Designing a minibinder against a Sphingomonadaceae endonuclease

The target is an endonuclease from Sphingomonadaceae, possibly just one domain of it: MYKHVLGFAALAAGLTALAIPAEAQVRRGHAVVGRTASGQGIARWRSATREPGAATVRRGLQLSDGRGYRHERSRDYGPGHASVDRSTQFNNGRGATIARDASWGDGSFSGSRTTTLNNGDSYRRTTTATANGDGTANYSSSFTGPQGATRTVSGTVPTRR

The starting design is a 63-residue minibinder: MPLEVNAMIIDGYLVEVYYWEDLNLVVLEITHMRDPDDEIELKMDKEDTKELAKMLEEPAKYV

Structure prediction before any mutation:
Amino acid sequence: MYKHVLGFAALAAGLTALAIPAEAQVRRGHAVVGRTASGQGIARWRSATREPGAATVRRGLQLSDGRGYRHERSRDYGPGHASVDRSTQFNNGRGATIARDASWGDGSFSGSRTTTLNNGDSYRRTTTATANGDGTANYSSSFTGPQGATRTVSGTVPTRR
Amino acid sequence: MPLEVNAMIIDGYLVEVYYWEDLNLVVLEITHMRDPDDEIELKMDKEDTKELAKMLEEPAKYV
Repeated sequence: MYKHVLGFAALAAGLTALAIPAEAQVRRGHAVVGRTASGQGIARWRSATREPGAATVRRGLQLSDGRGYRHERSRDYGPGHASVDRSTQFNNGRGATIARDASWGDGSFSGSRTTTLNNGDSYRRTTTATANGDGTANYSSSFTGPQGATRTVSGTVPTRR
Repeated sequence: MPLEVNAMIIDGYLVEVYYWEDLNLVVLEITHMRDPDDEIELKMDKEDTKELAKMLEEPAKYV
């Protein structure tokens, strides 16, 4: 198996080995081209970009028979909040996205997750937790399915250090 | 009715255990409350669930 880069790996990024301060952007990438055990052409790649409070990773795989996928993850972090977005997309049109968000402060937490399939089905979850200051928290979580049915659970839960 | 959700918070991690009717599986979900990218989710059948519970109990006797 040998590497053949040009046809698939236009994403063959310049690999830079930098010691990076928090304010600088870093980009890294690589690609591998070869053959599977069955003789299929295969290309696999990954690239990453980082900057203060944010990062994006992209990766993918491509076979010569037309099968393949691409995956992307983006992260964004700041004071009292964070989000992560993921996407996985297959060449046959199947795929999913996941969006996660969290915020916190003053003994409280709020989070959400939305999973969306390419066929339109969507799953949502929201969660809150508020500390009572006595080793417990008021907790609530809601689960919403693709047809809108929602299930909510709430109560007091233990909080341990 | 999915009302078997149990939760606790340990060192900033939200630990949740619930029954998922559609799959007939127990879900264990552990999420860092300040990092949504830091999450573990396990889907377990009855035997997996019982074995994990036993694994957690054993070292607890040394605490």

The binder sits against the target's arginine-rich strands. Its first strand runs along the target's tail, where Ile9 and Asp11 make backbone hydrogen bonds. Nearby binder side chains meet the target's Tyr139, Phe143 and Val153, while acidic ones form salt bridges with its arginines. Every target residue discussed is numbered above 63, and all substitutions are in the binder.

All structures and all judgments of stronger or weaker binding are computed, not measured. Each round is compared with the baseline, the best design so far.

We begin with proline 2 to valine, alanine 7 to glutamate and glutamate 41 to histidine. This variant is probably a much weaker binder than the baseline. It has no reliable pose, so we reason from the old contacts. Pro2 only grazes Arg151, but Ala7, in the first strand, rests on Tyr139, where a charge may fit poorly. Histidine also cannot reproduce Glu41's salt bridge with Arg113.

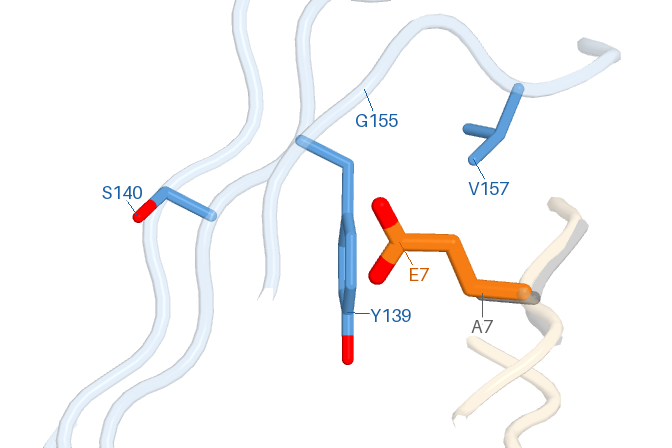
Alanine 7 to glutamate, overlaid on the earlier pose near Tyr139 and Val157, with the old side chain gray, the new one orange and target residues blue. In every panel, a dashed line is a polar contact in that particular model; only those that persist from model to model count as bonds in the text.

Next come proline 2 to lysine and methionine 8 to alanine. Of baseline and variant, the better predicted binder is the baseline. The variant's placement is uncertain. Alanine may be too short to replace Met8 against Pro158, and lysine could bring positive charge near Arg151.

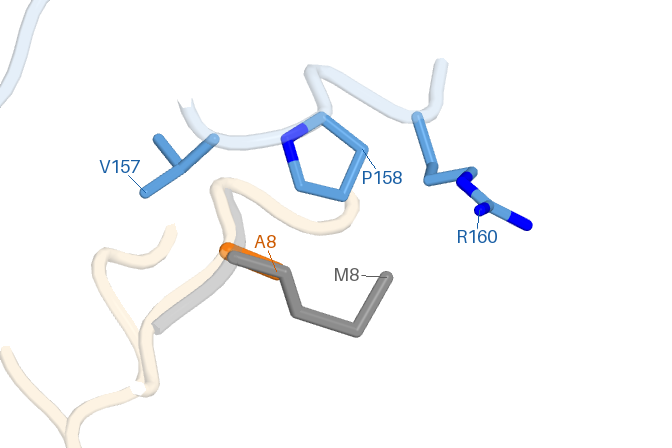
Methionine 8 to alanine, with the target's Val157, Pro158 and Arg160.

Now take valine 5 to glycine, isoleucine 10 to tyrosine and arginine 34 to isoleucine. Together they seem highly unfavorable to predicted binding, and no dependable complex emerges. Ile10 hardly reaches Arg160, but the two loop residues have clear partners: Val5 lies against Val153, and Arg34 against Trp104. Glycine has no side chain to supply such packing.

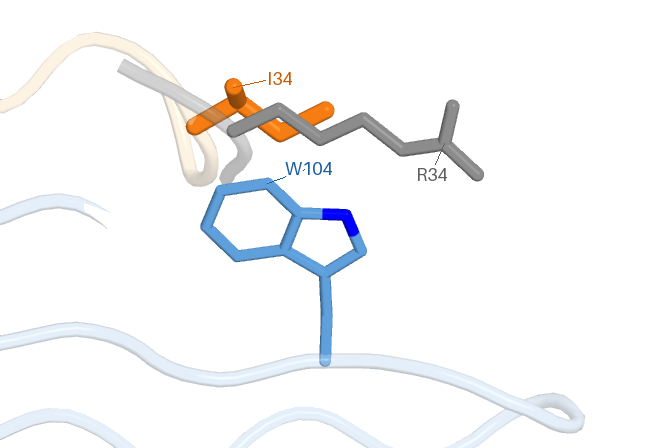
Arginine 34 to isoleucine, beside the target's Trp104.

Consider methionine 8 to lysine, glutamate 16 to glutamine and glutamate 29 to aspartate. Predicted affinity is sharply lowered, and the pose is unresolved. In the baseline, Met8 touches Pro158, Glu16 in the second strand pairs with Arg125, and Glu29 in the third pairs with Arg113 and Arg125. The substitutions add a positive charge, remove a negative one and shorten an acid, effects this round cannot separate.

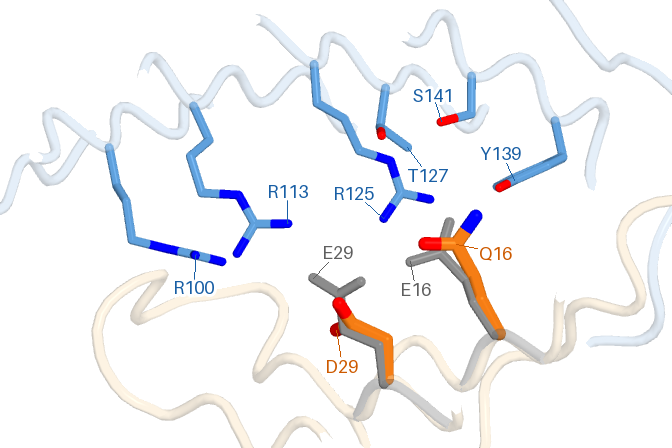
Glutamate 16 to glutamine and glutamate 29 to aspartate, overlaid on the earlier pose near Arg113, Arg125 and Tyr139.

With glutamate 16 to tyrosine and glutamate 39 to lysine, the target is predicted to be engaged far worse. No trustworthy pose results. Both acids normally form salt bridges, Glu16 with Arg125 and Glu39, in the fourth strand, with Arg100 and Arg113. Lysine could turn that attraction into repulsion.

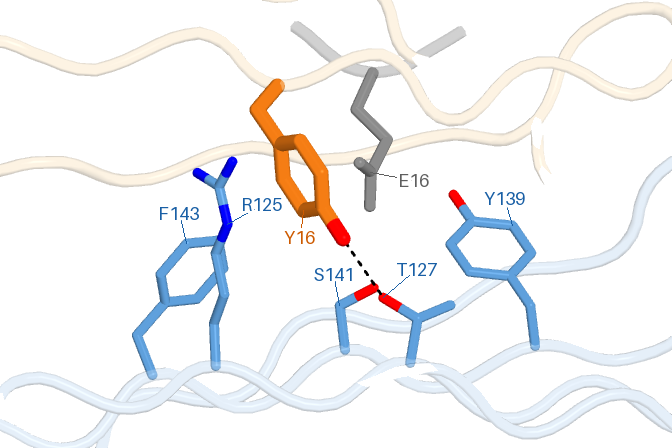
Glutamate 16 to tyrosine, with the target's Arg125, Tyr139 and Phe143.

The variant with proline 36 to alanine and aspartate 37 to serine is probably weaker than the baseline. Its position is unclear. In the original loop, Pro36 nestles among Ala82, Val84, Arg100 and Ala102, and Asp37 pairs with Arg73, Arg75 and Arg86. Losing the rigid ring, the charge or both could loosen this region.

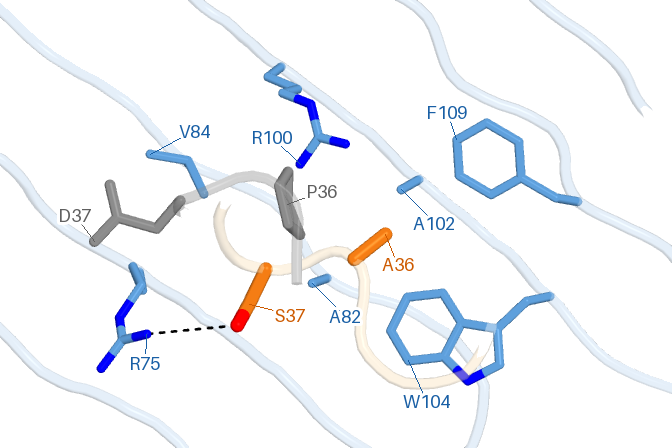
Proline 36 to alanine and aspartate 37 to serine, with the target's Arg75, Val84 and Arg100.

The next round combines leucine 14 to phenylalanine, glutamate 29 to phenylalanine and proline 36 to glutamate. The baseline is the better predicted binder by far, and the variant finds no convincing fit. Position 14 grows bulkier beside Tyr139, position 29 loses the charge that pairs with Arg113 and Arg125, and an acid replaces the proline on a partly nonpolar patch. Any of these might contribute.

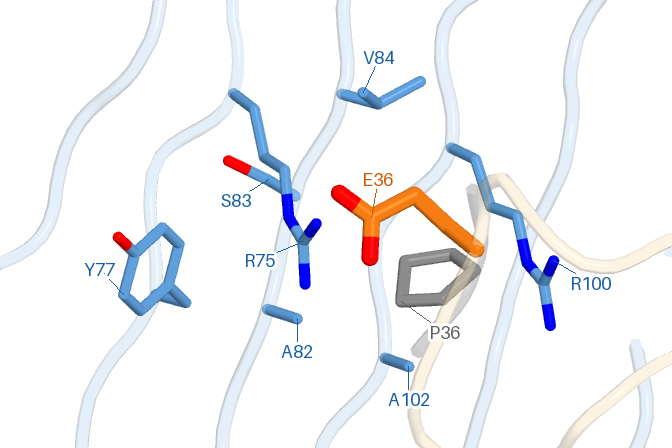
Proline 36 to glutamate, with the target's Ala82, Val84, Arg100 and Ala102.

Isoleucine 9 to valine with tyrosine 18 to isoleucine seems inconsequential for predicted binding. Val9 retains the backbone hydrogen bonds to Pro158 and Arg160 and the contact with Thr159, consistent with both side chains suiting a strand. Ile18 only brushes Phe143, where tyrosine packed, and Glu41 loses its salt bridge, while Val5 gains contact with Tyr139. The baseline stays.

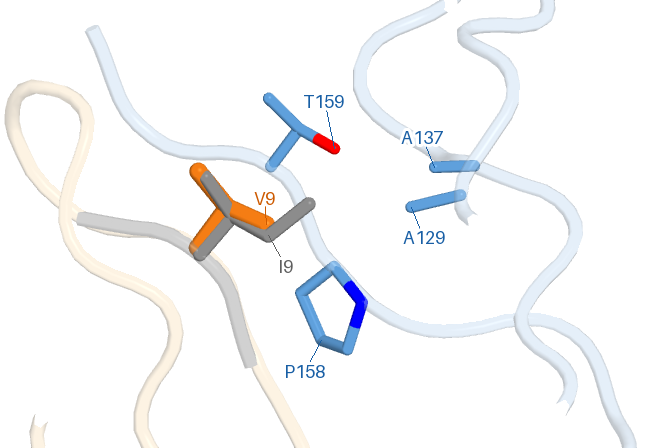
Isoleucine 9 to valine, with the target's Ala137, Pro158 and Thr159.

Consider proline 36 to alanine again, now with aspartate 37 to asparagine. Predicted affinity is lowered, with no secure pose. Asparagine resembles aspartate in shape but cannot form salt bridges with the target's arginines. Since both versions of this loop also lose the proline, we cannot blame charge alone.

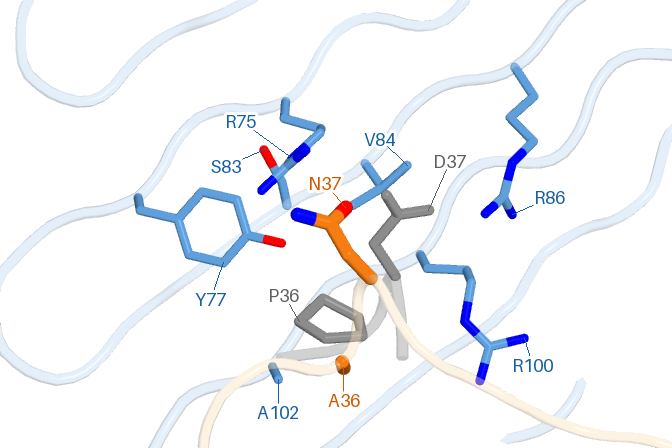
Proline 36 to alanine and aspartate 37 to asparagine, overlaid on the earlier pose near Arg75, Val84 and Arg86.

With isoleucine 9 to serine and glutamate 16 to lysine, modelled engagement is much worse, and the arrangement is uncertain. Serine can still make backbone hydrogen bonds, but favors a strand less and offers Thr159 little surface. Lysine would put a like charge beside Arg125.

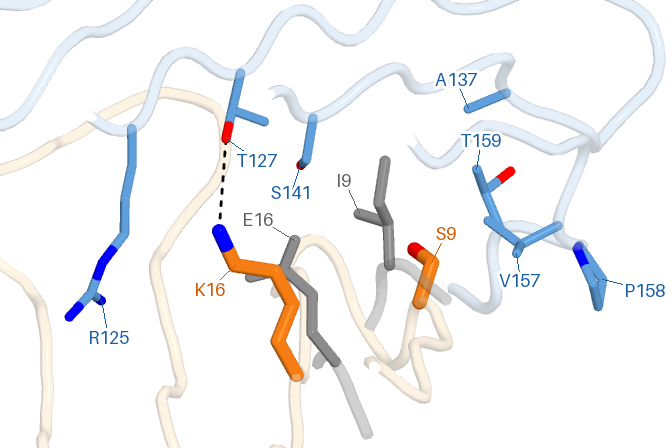
Isoleucine 9 to serine and glutamate 16 to lysine, with the target's Arg125, Pro158 and Thr159.

Combining proline 2 to lysine, valine 5 to lysine and arginine 34 to aspartate probably gives a far weaker binder. It cannot be placed reliably. The lysines may be unwelcome near Arg151 and the nonpolar Val153, and aspartate lacks the long side chain that lay against Trp104.

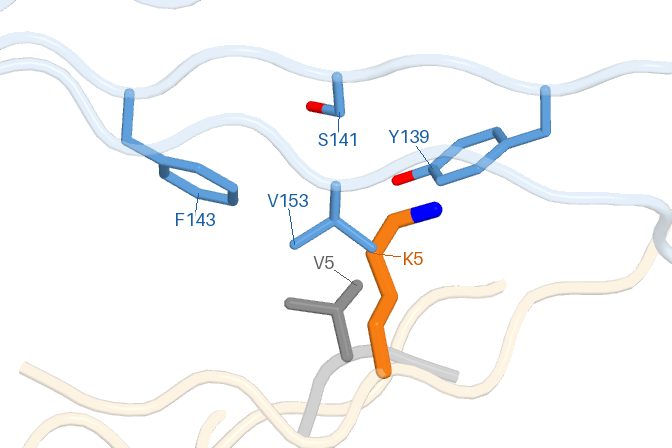
Valine 5 to lysine, overlaid on the earlier pose near Tyr139, Phe143 and Val153.

Now pair valine 5 to tryptophan with glutamate 16 to glutamine. Neither variant nor baseline is clearly the better predicted binder, so the baseline stays. Trp5 spreads beyond Val153 to neighbors including Phe143, Arg125 and Arg151. Gln16 gives up the Arg125 salt bridge but hydrogen-bonds to Tyr139 and Ser141, and the binder's Tyr18 now hydrogen-bonds to Arg125. Gains may offset losses here.

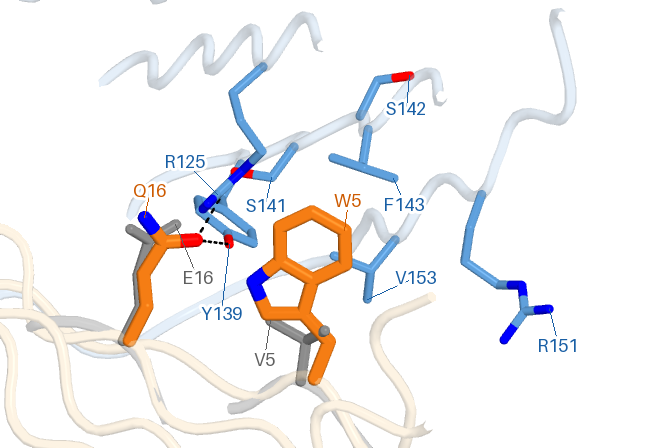
Valine 5 to tryptophan and glutamate 16 to glutamine, with the target's Arg125, Tyr139, Phe143 and Val153.

Leucine 14 to tyrosine, tyrosine 18 to leucine and arginine 34 to phenylalanine together seem unfavorable to predicted binding. The binder adopts a different pose. Tyr14 leaves Tyr139 and hydrogen-bonds to Thr127 and Ser141, Leu18 moves from Phe143 to Tyr123, and Phe34 trades Trp104 for a patch including Phe109 and Val157. These plausible contacts do not themselves explain the decline.

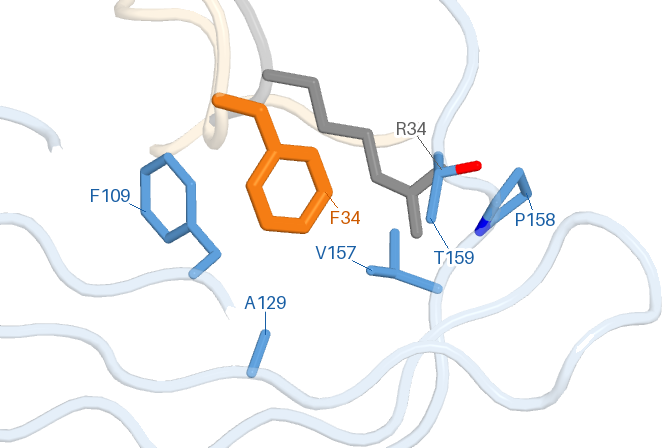
Arginine 34 to phenylalanine, with the old binder overlaid on the new pose near the target's Phe109, Val157 and Thr159.

Consider valine 5 to leucine with glutamate 41 to glutamine. Predicted affinity is raised. Leu5 keeps Val153 and also reaches Tyr139 and Phe143, whereas Gln41 loses its salt bridge and scarcely meets Arg113. Fuller nonpolar packing is a plausible explanation, though neither substitution is tested alone. Both enter the baseline.

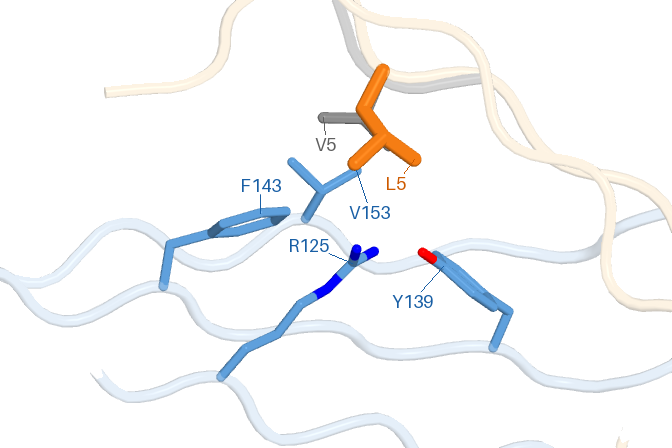
Valine 5 to leucine, with the target's Tyr139, Phe143 and Val153.

With leucine 3 to arginine, threonine 31 to glutamine and glutamate 39 to leucine, the target is predicted to be engaged better. Thr31, in the third strand, had no lasting contact, but the longer glutamine hydrogen-bonds to Arg113. Leu39 exchanges salt bridges for packing against Arg100, whose side chain has a nonpolar stem. Arg3 sits near the like-charged Arg151, so it may merely be tolerated. All three are carried forward.

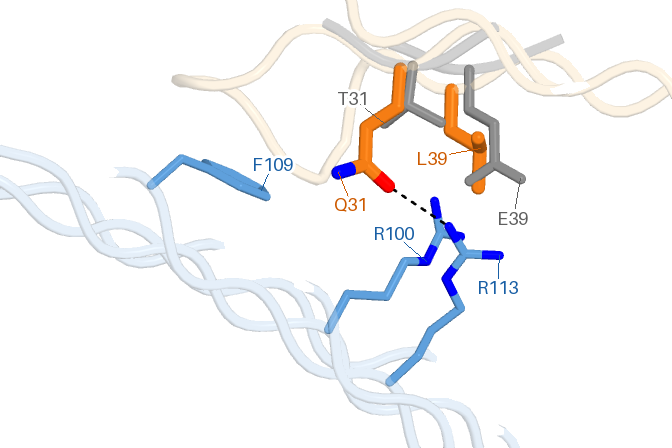
Glutamate 39 to leucine and threonine 31 to glutamine, with the target's Arg100, Phe109 and Arg113.

The variant with proline 2 to valine and glutamate 29 to aspartate probably binds about as well as the baseline, which is retained. Pro2 by now lies against Phe143 and Arg151. Valine keeps the Phe143 contact and a backbone hydrogen bond to Arg151, and Asp29 preserves the salt bridges with Arg113 and Arg125. Leu39 also reaches Arg113, and Arg3 no longer approaches Arg151.

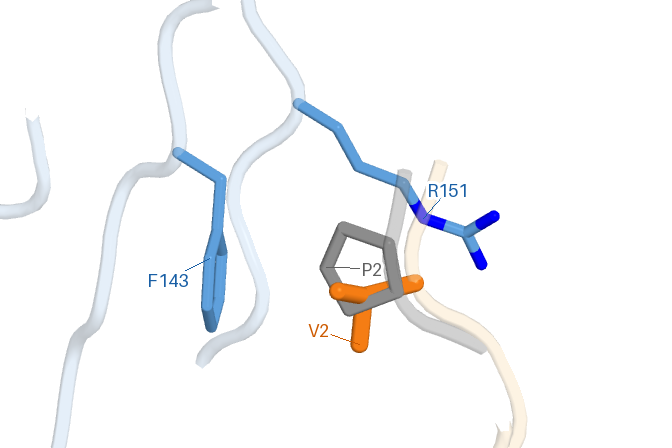
Proline 2 to valine, with the target's Phe143 and Arg151.

Now combine glutamate 29 to aspartate with leucine 39 to isoleucine. The better predicted binder is the variant, and both substitutions are kept. Their partners are unchanged, Arg113 and Arg125 for Asp29 and Arg100 for Ile39. Elsewhere, Met1 gains contact with Phe143 and Asp37 pairs with Arg100. Isoleucine's preference for strands might help, but the contacts do not establish the cause.

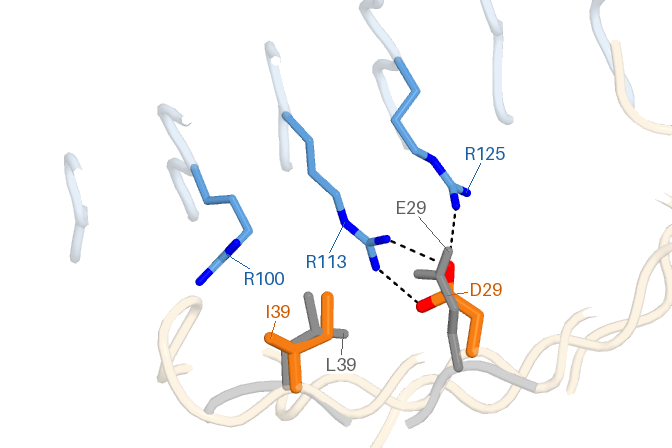
Glutamate 29 to aspartate and leucine 39 to isoleucine, with the target's Arg100, Arg113 and Arg125.

This is the best design overall. It carries Arg3, Leu5, Asp29, Gln31, Ile39 and Gln41, has a confidently modelled interface, and is predicted to bind far better than the start.

Its sequence is: MPRELNAMIIDGYLVEVYYWEDLNLVVLDIQHMRDPDDIIQLKMDKEDTKELAKMLEEPAKYV

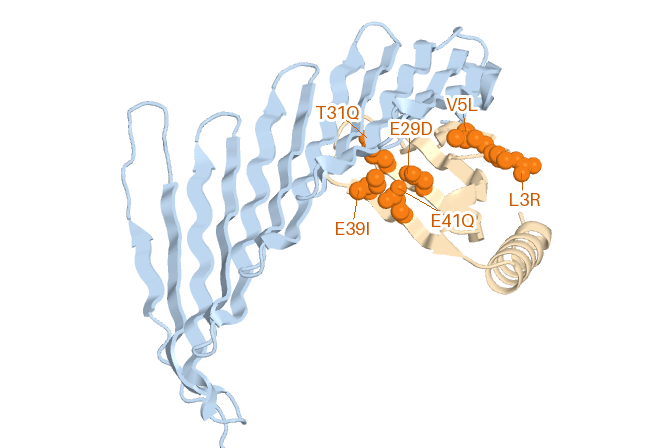
The final complex, with the target pale blue, the binder pale orange and side chains that differ from the start as orange spheres.

What does this target want? Because substitutions come in groups, advice on single positions is inference. The predictions favor a strand along the target's Pro158 to Arg160, with methionine at binder position 8 and isoleucine or valine at 9. They favor nonpolar cover for Tyr139, Phe143 and Val153, supplied by Leu5, Ala7, Leu14 and Trp20, and they favor keeping the loop that sets Met33 on Phe109, Arg34 on Trp104 and Pro36 on Val84.

Facing the target's arginines, the predictions favor acids at 29 and 37 and glutamate at 16, though glutamine there is tolerated alongside Trp5. Not every arginine needs an acid: the best design uses glutamine at 31 to hydrogen-bond to Arg113, a branched nonpolar residue at 39 against Arg100, and a neutral residue at 41. The predictions argue against lysine near these arginines, charge at 5, 7 or 8, and trimming away the side chains that pack at 5, 8, 9 and 36.